# Fitting a minibinder to a TetR/AcrR family regulator

The starting design is a helical minibinder of 92 residues, modelled against a TetR/AcrR family transcriptional regulator from Eubacteriales. All structures here are computed, and every effect on binding comes from a model's assessment of the interface rather than a measurement.

Target: MYEGNNPTALNSREWLINALLTLMKTKPYAKITVKDICQKADLSRQTFYNFFETKDDIILFCIKKCYLEMMDELKAKSPLSLSDITKELVKTFHRHQNMIHLMISQNLEYLLDFELASVIQIFAEQVSPRISGDTYKYGTAFLTGAIAHTVIYWFKDPQPIPSEQLAGLLTDILCGNYYVIKDKL

Starting design: SRKSYAEVLADPDSEDAKDTRIFLKHLRKRLGVESDDPDELMEAVLVAVDGDEESRHKLLAALVDLMEDLLKDDNFIPRGRRKWRREKERRR

The predicted pose of the binder on its target:
């Protein structure tokens, strides 16, 4: 019985992604070549280079797809609050936890950090246009580090708190409601 | 110092100007603001950040609209990330 893959050009990208993720389960990421990925996917190197420059770009694209999924879910919410955004962030990464754990096992969590920084930078650039010249970039670095580190720490925890509790924590921190010591006037 | 929307838009071919035009399109739609003046739009953003709950919700929705448009662009790569990636590849 023939179970042929019948890909359109649109499906070839998904096959390259799946090939890399499958190889990562049994082979160190540093040892995986473009040739290995293409052979596993049964696709040409030309097809690979139509979509990606490097194997890292496959990982970055997977993370990008997670953020697209998150945006689709958030667009369905009305009204949309900051709490909705933190909840969906944590929920989306939890839905993809097998991929995230695979990335951590290969020491690739820095790519997740890099993509999160890009998203936060775009947000900050639009909502903090003239707050302070130099303060803006340090605020972006702070938010990026805090969110990315906390989410990665949560995935590394052998006994993690529930995802909704993590989302609540992120909301409280972003709203300034986590620490009890505050300056007043 | 961080550029205003007017300063960003003065270089219409830059990636920052592209992002800002997309955001301001969604912002005008979500907030119902008829002005095309970048300074008035920047004031509307600042008011929404510190303002009522409805305005904050609409601002967040416009940001989500922006992010979806940017993420659907197959050529989207933030400038800092592209530069860092090229540096890493050269060190192999």
């Amino acid at each position: 019985m023939y179970e042929g893959n019948n890909p359109t050009a649109l499906n070839s990208r998904e096959w390259l992604i799946n090939a890399l993720l499958t190889l990562m389960k049994t082979k160190p990421y540093a040892k995986i070549t473009v040739k290995d990925i293409c052979q596993k996917a049964d696709l040409s190197r030309q097809t690979f280079y139509n979509f990606f420059e490097t194997k890292d770009d496959i990982i970055l694209f997977c993370i990008k797809k997670c953020y697209l999924e998150m945006m689709d879910e958030l667009k369905a919410k009305s009204p949309l609050s900051l709490s909705d955004i933190t909840k969906e962030l944590v929920k989306t990464f939890h839905r993809h936890q097998n991929m995230i754990h695979l990335m951590i096992s290969q020491n690739l969590e820095y790519l997740l950090d890099f993509e999160l920084a890009s998203v936060i930078q775009i947000f900050a650039e639009q909502v903090s246009p003239r707050i302070s010249g130099d303060t803006y970039k340090y605020g972006t670095a702070f938010l990026t580090g805090a969110i990315a580190h906390t989410v990665i720490y949560w995935f590394k925890d052998p006994q993690p708190i529930p995802s909704e509790q993590l989302a609540g924590l992120l909301t409280d921190i972003l709203c300034g409601n986590y620490y009890v010591i505050k300056d007043k006037l | 110092s961080r550029k205003s929307y007017a300063e960003v838009l003065a270089d219409p071919d830059s990636e920052d100007a592209k992002d800002t035009r997309i955001f301001l399109k969604h912002l005008r739609k979500r907030l119902g603001v008829e002005s095309d003046d970048p300074d008035e739009l920047m004031e509307a953003v600042l008011v929404a950040v510190d303002g009522d709950e409805e305005s904050r919700h609409k601002l967040l929705a416009a940001l989500v609209d922006l992010m979806e448009d940017l993420l659907k662009d197959d050529n989207f790569i933030p400038r800092g990330r592209r530069k860092w990636r090229r540096e890493k590849e050269r060190r192999r």

The binder lays its fourth helix across the target's helices, setting Leu60, Leu63, Val64, Met67 and Leu71 against a largely hydrophobic surface that includes target Tyr67, Met71, Leu80, Ile85, Ile122 and Phe123. A loop then leads into the fifth helix, where binder Arg81, Arg85 and Lys88 pair with target Glu115, Asp57 and Asp56, respectively. At the other end, the binder's first three helices approach the stretch from target Glu125 to Arg130.

## Design 1: R81Y

It would seem that R81Y leaves predicted affinity for the target much higher. The arginine, on the binder's fifth helix, packs against target Phe114 and forms a salt bridge with Glu115. Tyrosine gives up that bridge but keeps Phe114, reaches target Leu60 and hydrogen bonds to Asp56. An aromatic ring with a polar tip plausibly suits this hydrophobic patch bordered by acids. This design becomes the running best.

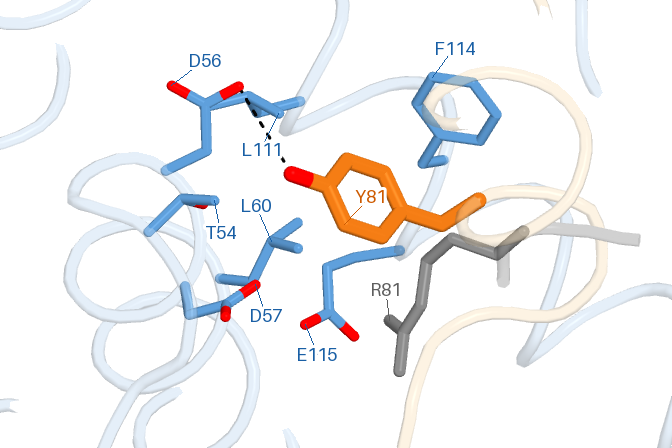
R81Y, with the old side chain in gray, the new one in orange and target residues, including Asp56, Leu60, Phe114 and Glu115, in blue. Each close-up shows one of several predicted models, with close polar atoms joined by dashes; the text counts only contacts that most of the models share.

## Design 2: L71Y and G80W

Benchmarked against the running best, the variant with L71Y and G80W ranks far lower for predicted binding. Binder Leu71, on the fourth helix, sits against target Lys64, Tyr67 and Leu68. Tyrosine keeps these and extends to target Met71, Val119 and Glu115, while the tryptophan in the loop covers target Phe114 and Ala117.

Yet binder Leu63 loses target Val127, and the backbone of binder Arg79 loses its hydrogen bond to target Ser118. The extra bulk may unseat the binder, or the loop may need glycine's flexibility; the two edits cannot be separated. Both are dropped.

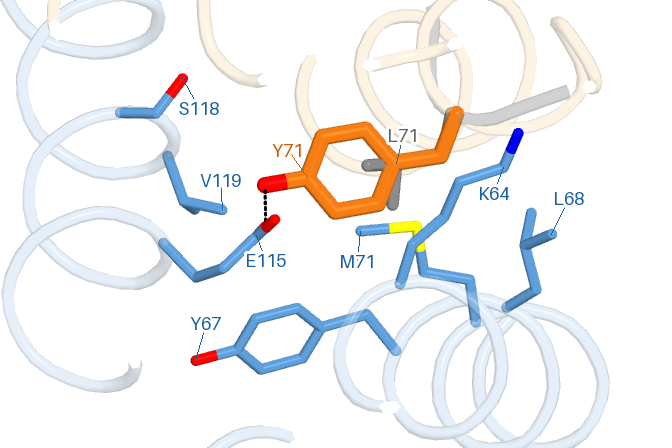
L71Y among target Lys64, Tyr67, Leu68, Met71, Glu115 and Val119.

## Design 3: Y81D

With Y81D, the modelled complex seems more loosely bound than the running best. Aspartate still touches target Phe114 but loses Leu60 and the hydrogen bond to Asp56, and the binder's preceding loop sheds packing as well. A short, negative side chain is probably a poor substitute for a ring so near target Asp56, Asp57 and Glu115. The tyrosine stays.

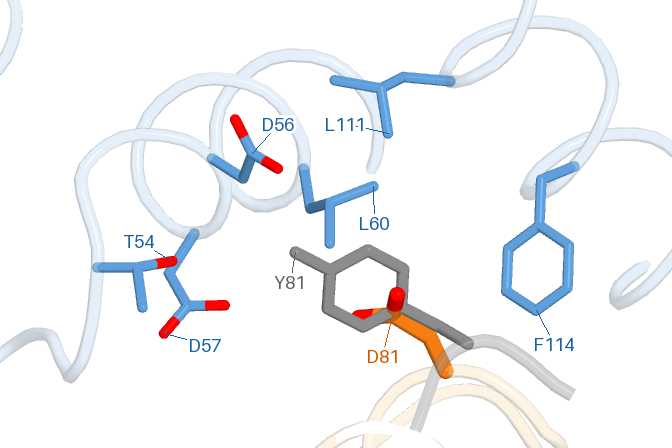
Y81D near target Asp56, Asp57, Leu60 and Phe114.

## Design 4: P78I

Relative to the running best, P78I weakens the predicted association with the target. Binder Pro78 nestles against target Leu60, Phe114 and Glu115. Isoleucine keeps only Leu60 of these and meets Asp57 instead. Proline restricts the backbone, so it likely helps shape the loop as well as filling this spot, and it is retained.

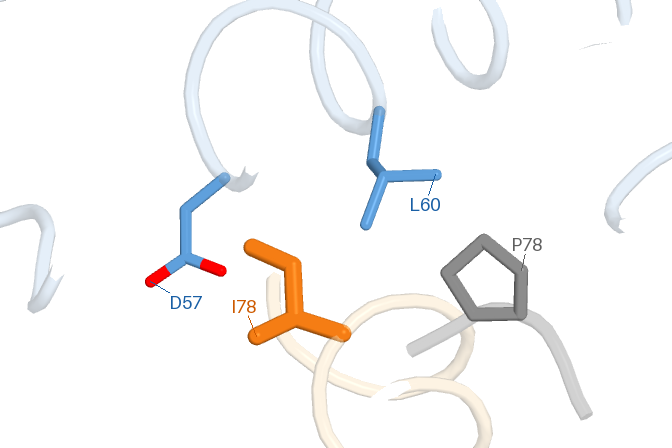
P78I beside target Asp57 and Leu60, with the old binder overlaid on the new pose.

## Design 5: D19R and V49I

After D19R and V49I, the binder is expected to lose affinity relative to the running best. On the binder's second helix, arginine turns an apparent repulsion with target Glu125 into a salt bridge and touches Ile122. On the third, isoleucine trades target Ile131 for Val127 and Pro129. These look like sensible contacts, and although binder Arg79 loses target Ile122, they do not readily explain the decline. Neither edit is kept.

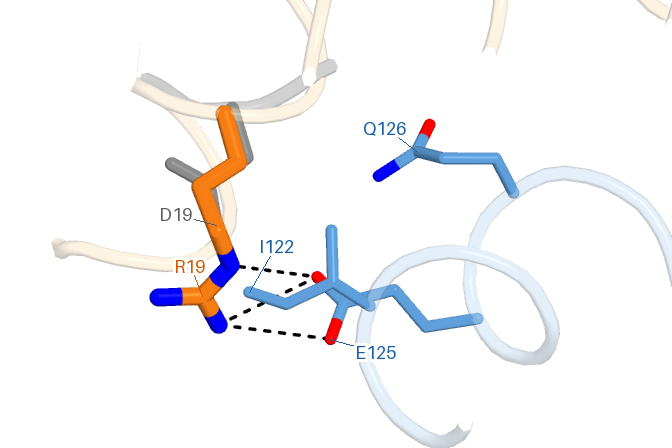
D19R near target Ile122, Glu125 and Gln126.

## Design 6: M42E

It would seem that M42E leaves predicted affinity about where it was. The methionine, on the binder's third helix, rests against Arg130 in a target loop. Glutamate preserves that contact and adds a salt bridge, while binder Arg2 loses its hold on the same arginine. At the rim of an interface, water competes for both charges, which may be why the pair earns so little. The running best stands.

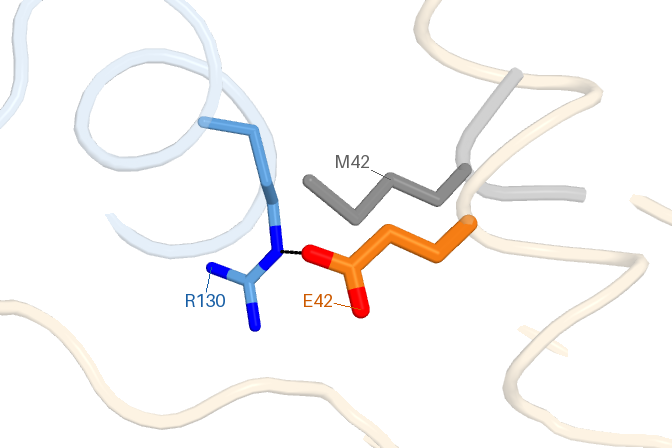
M42E beside target Arg130.

## Design 7: D19E and L46F

Benchmarked against the running best, the variant with D19E and L46F ranks about equally for predicted binding. The longer acid at binder position 19 reaches target Ile122 but remains close to the like charge of Glu125. Phenylalanine, on the third helix, contacts target Val127 where leucine met Arg130. The fourth helix meanwhile loses some packing around target Leu80 and Ser81, so gains and losses may cancel. The pair is not carried forward.

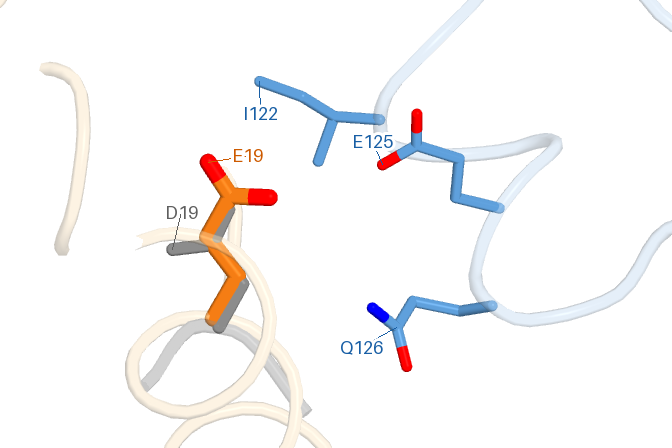
D19E near target Ile122, Glu125 and Gln126.

## Design 8: E68Y and E89Q

With E68Y and E89Q, the modelled complex seems more tightly bound than the running best. Binder Glu68, on the fourth helix, has mixed company: a salt bridge with target Lys75, but a like charge nearby in Asp72. Tyrosine removes both charge interactions and lies across target Leu68, Met71, Asp72 and Lys75, and binder Val64 gains contact with Lys75 too.

Binder position 89, on the fifth helix, has no lasting target contact as either residue. That makes the tyrosine the likelier cause, though it is never tested alone. Both edits enter the new running best.

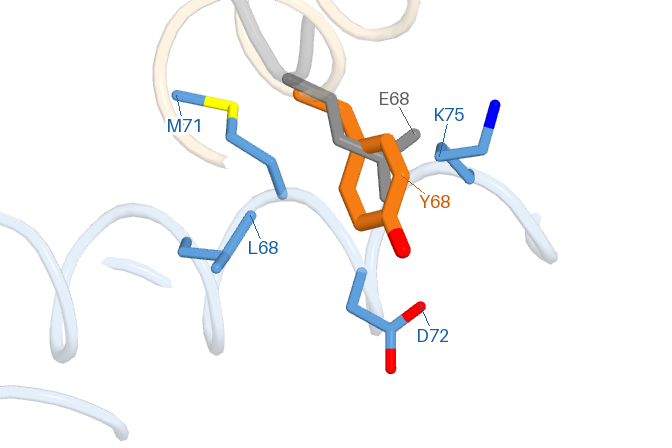
E68Y against target Leu68, Met71, Asp72 and Lys75.

## Design 9: I22R and P78F

Relative to the running best, I22R with P78F weakens the predicted association. Binder position 22, on the second helix, makes no consistent target contact before or after. Phenylalanine at 78 keeps target Leu60 but exchanges Phe114 and Glu115 for Phe61, and the loop loses backbone hydrogen bonds to target Lys64 and Ser118. This suggests a displaced loop, although the arginine could also disturb the binder's own fold. Both edits are discarded.

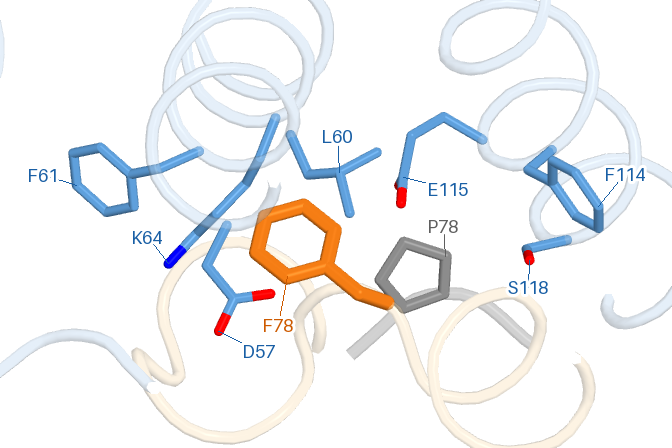
P78F amid target Leu60, Phe61, Lys64, Phe114, Glu115 and Ser118.

## Design 10: M42E

After M42E, now in the background carrying Tyr68 and Gln89, the binder is expected to stay roughly level in affinity with the running best. Methionine here leans on target Pro129, and glutamate swaps that for a salt bridge with Arg130. The exchange appears even, and the methionine remains.

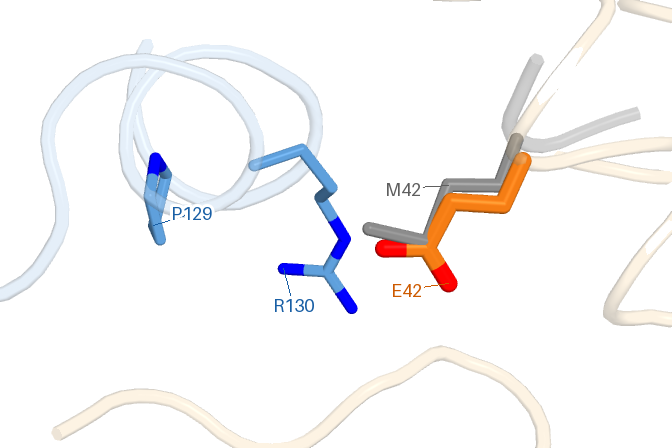
M42E near target Pro129 and Arg130.

## Design 11: Y5F and M42E

It would seem that Y5F with M42E leaves predicted affinity essentially unchanged. Without its hydroxyl, residue 5 on the binder's first helix loses a hydrogen bond to the backbone of target Gln126 and only grazes that residue. Glu42 again pairs with target Arg130. Since M42E alone is neutral in this background, the hydrogen bond probably contributes little. Neither edit is adopted.

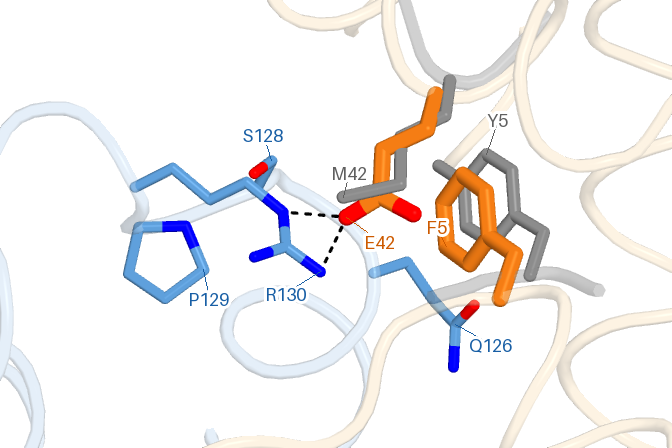
Y5F and M42E near target Gln126, Pro129 and Arg130.

## Design 12: D16L

Benchmarked against the running best, the D16L variant ranks about the same for predicted binding. Leucine removes a negative charge on the binder's second helix near target Glu125 and packs against that residue instead, while contacts with target Gln126 and Val127 slip elsewhere. The repulsion may be mild to begin with, and the aspartate stays.

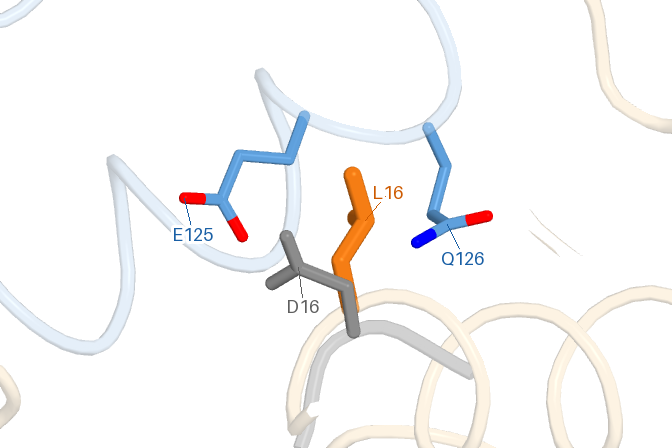
D16L beside target Glu125 and Gln126.

## Design 13: R79K

With R79K, the modelled complex seems about as tightly bound as the running best. This binder loop residue keeps its backbone hydrogen bond to target Ser118 and its packing on Ile122. Lysine also trades side-chain contact with target Ser118 for Gln121 and forms a salt bridge with Glu125. Either long, basic residue apparently serves, perhaps because the backbone does the anchoring. Arginine is retained.

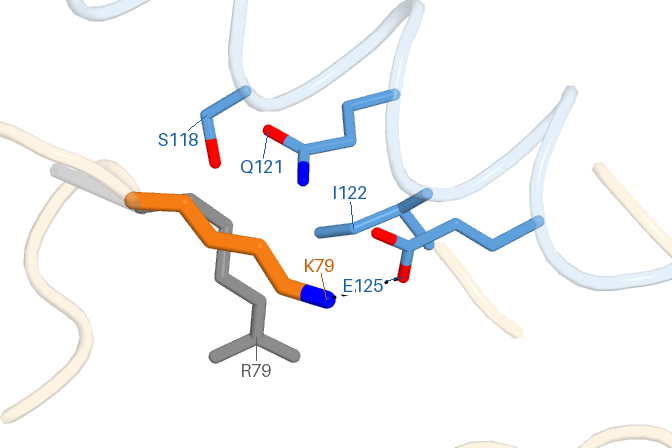
R79K alongside target Ser118, Gln121, Ile122 and Glu125.

## Design 14: D65N and P78F

Relative to the running best, D65N with P78F weakens the predicted association. Asparagine on the binder's fourth helix cannot keep aspartate's salt bridge to target Lys75. Phenylalanine this time settles against target Lys64, Glu115 and Ser118, leaving Leu60 and Phe114, while binder Leu71 and Phe76 lose their packing on Lys64. Either edit could be responsible, though every design that replaces Pro78 loses its contact with Phe114 and fares worse. Both are dropped.

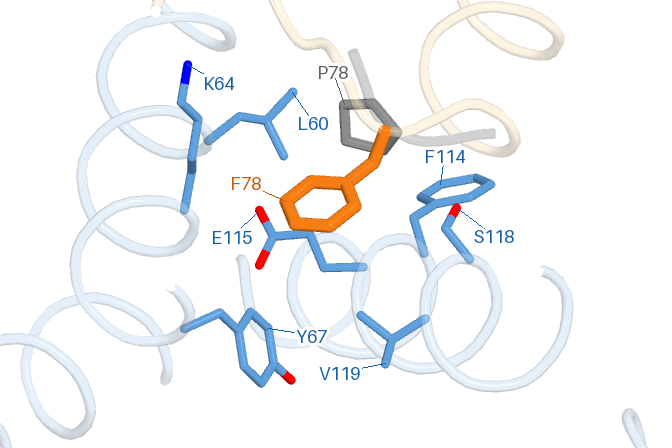
P78F among target Leu60, Lys64, Phe114, Glu115 and Ser118.

## Design 15: V64A

After V64A, the binder is expected to show a loss in affinity relative to the running best. Valine, on the binder's fourth helix, fills the space between target Met71, Leu74, Lys75 and Leu80. Alanine only brushes Met71 and Leu80, and neighbouring binder Asp65 loses its bridge to target Lys75. The smaller side chain most likely leaves a hydrophobic pocket underfilled, so valine stays.

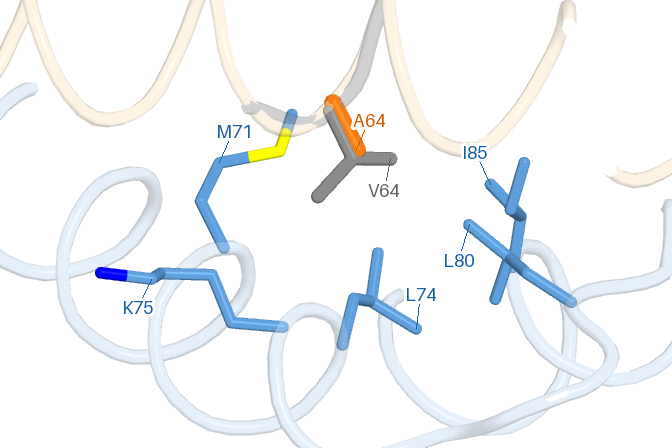
V64A facing target Met71, Leu74, Lys75 and Leu80.

## Design 16: F76Y

It would seem that F76Y leaves predicted affinity much as it was. In the binder's loop, phenylalanine lies between target Lys64 and Ile122. Tyrosine keeps Lys64 and exchanges the Ile122 packing for a hydrogen bond to target Ser118, apparently an even trade. The edit is not carried forward.

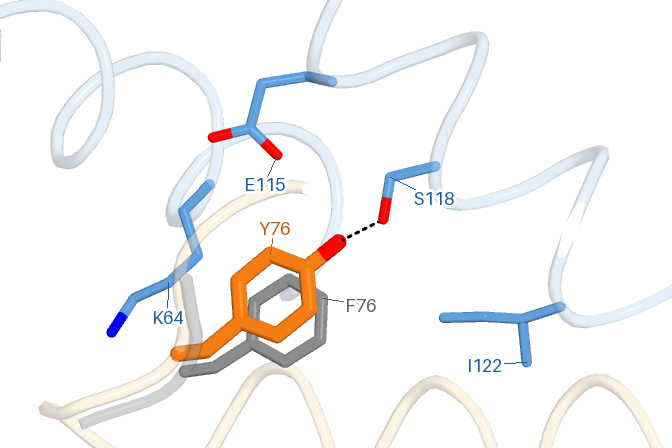
F76Y near target Lys64, Ser118 and Ile122.

## The overall best

Design 8 is the best of the run, carrying R81Y, E68Y and E89Q. Its predicted binding is far better than the start's, and the model is confident in its interface.

Final design: SRKSYAEVLADPDSEDAKDTRIFLKHLRKRLGVESDDPDELMEAVLVAVDGDEESRHKLLAALVDLMYDLLKDDNFIPRGYRKWRREKQRRR

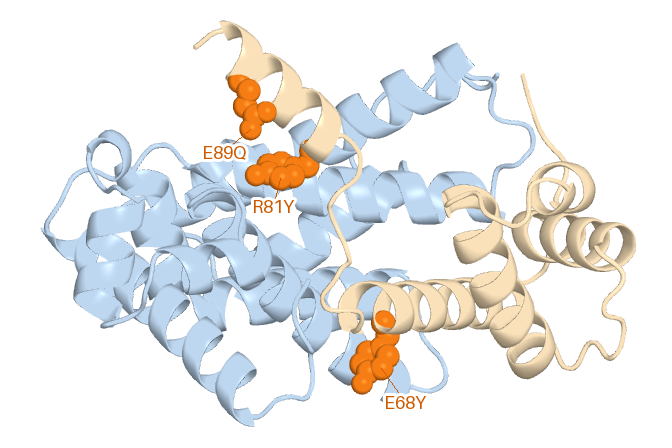
The whole final complex, with the target in pale blue, the binder in pale orange and the side chains that differ from the start as orange spheres.

## What this target wants from a binder

The predictions favor a hydrophobic fourth helix with aromatic packing around it. Binder Leu60, Leu63, Val64, Met67 and Leu71 form the modelled core, and position 64 does better with valine's bulk than with alanine. Position 81 prefers tyrosine to either charged residue tried, probably for its packing on target Leu60 and Phe114, since its hydrogen bond to Asp56 does not persist in the final model. Tyrosine also appears to suit position 68, over target Leu68 and Met71, though it arrives together with E89Q.

In the binder's loop, the predictions favor keeping Pro78 and the backbone hydrogen bonds to target Lys64 and Ser118. Position 76 accepts phenylalanine or tyrosine, and position 79 arginine or lysine. They argue against an acid at 81, a larger residue at 78, and enlarging 71 and 80 together. Adjusting charges near target Glu125 and Arg130 brings no predicted gain in these designs, so a new salt bridge at that rim is not in itself a reason to expect tighter binding.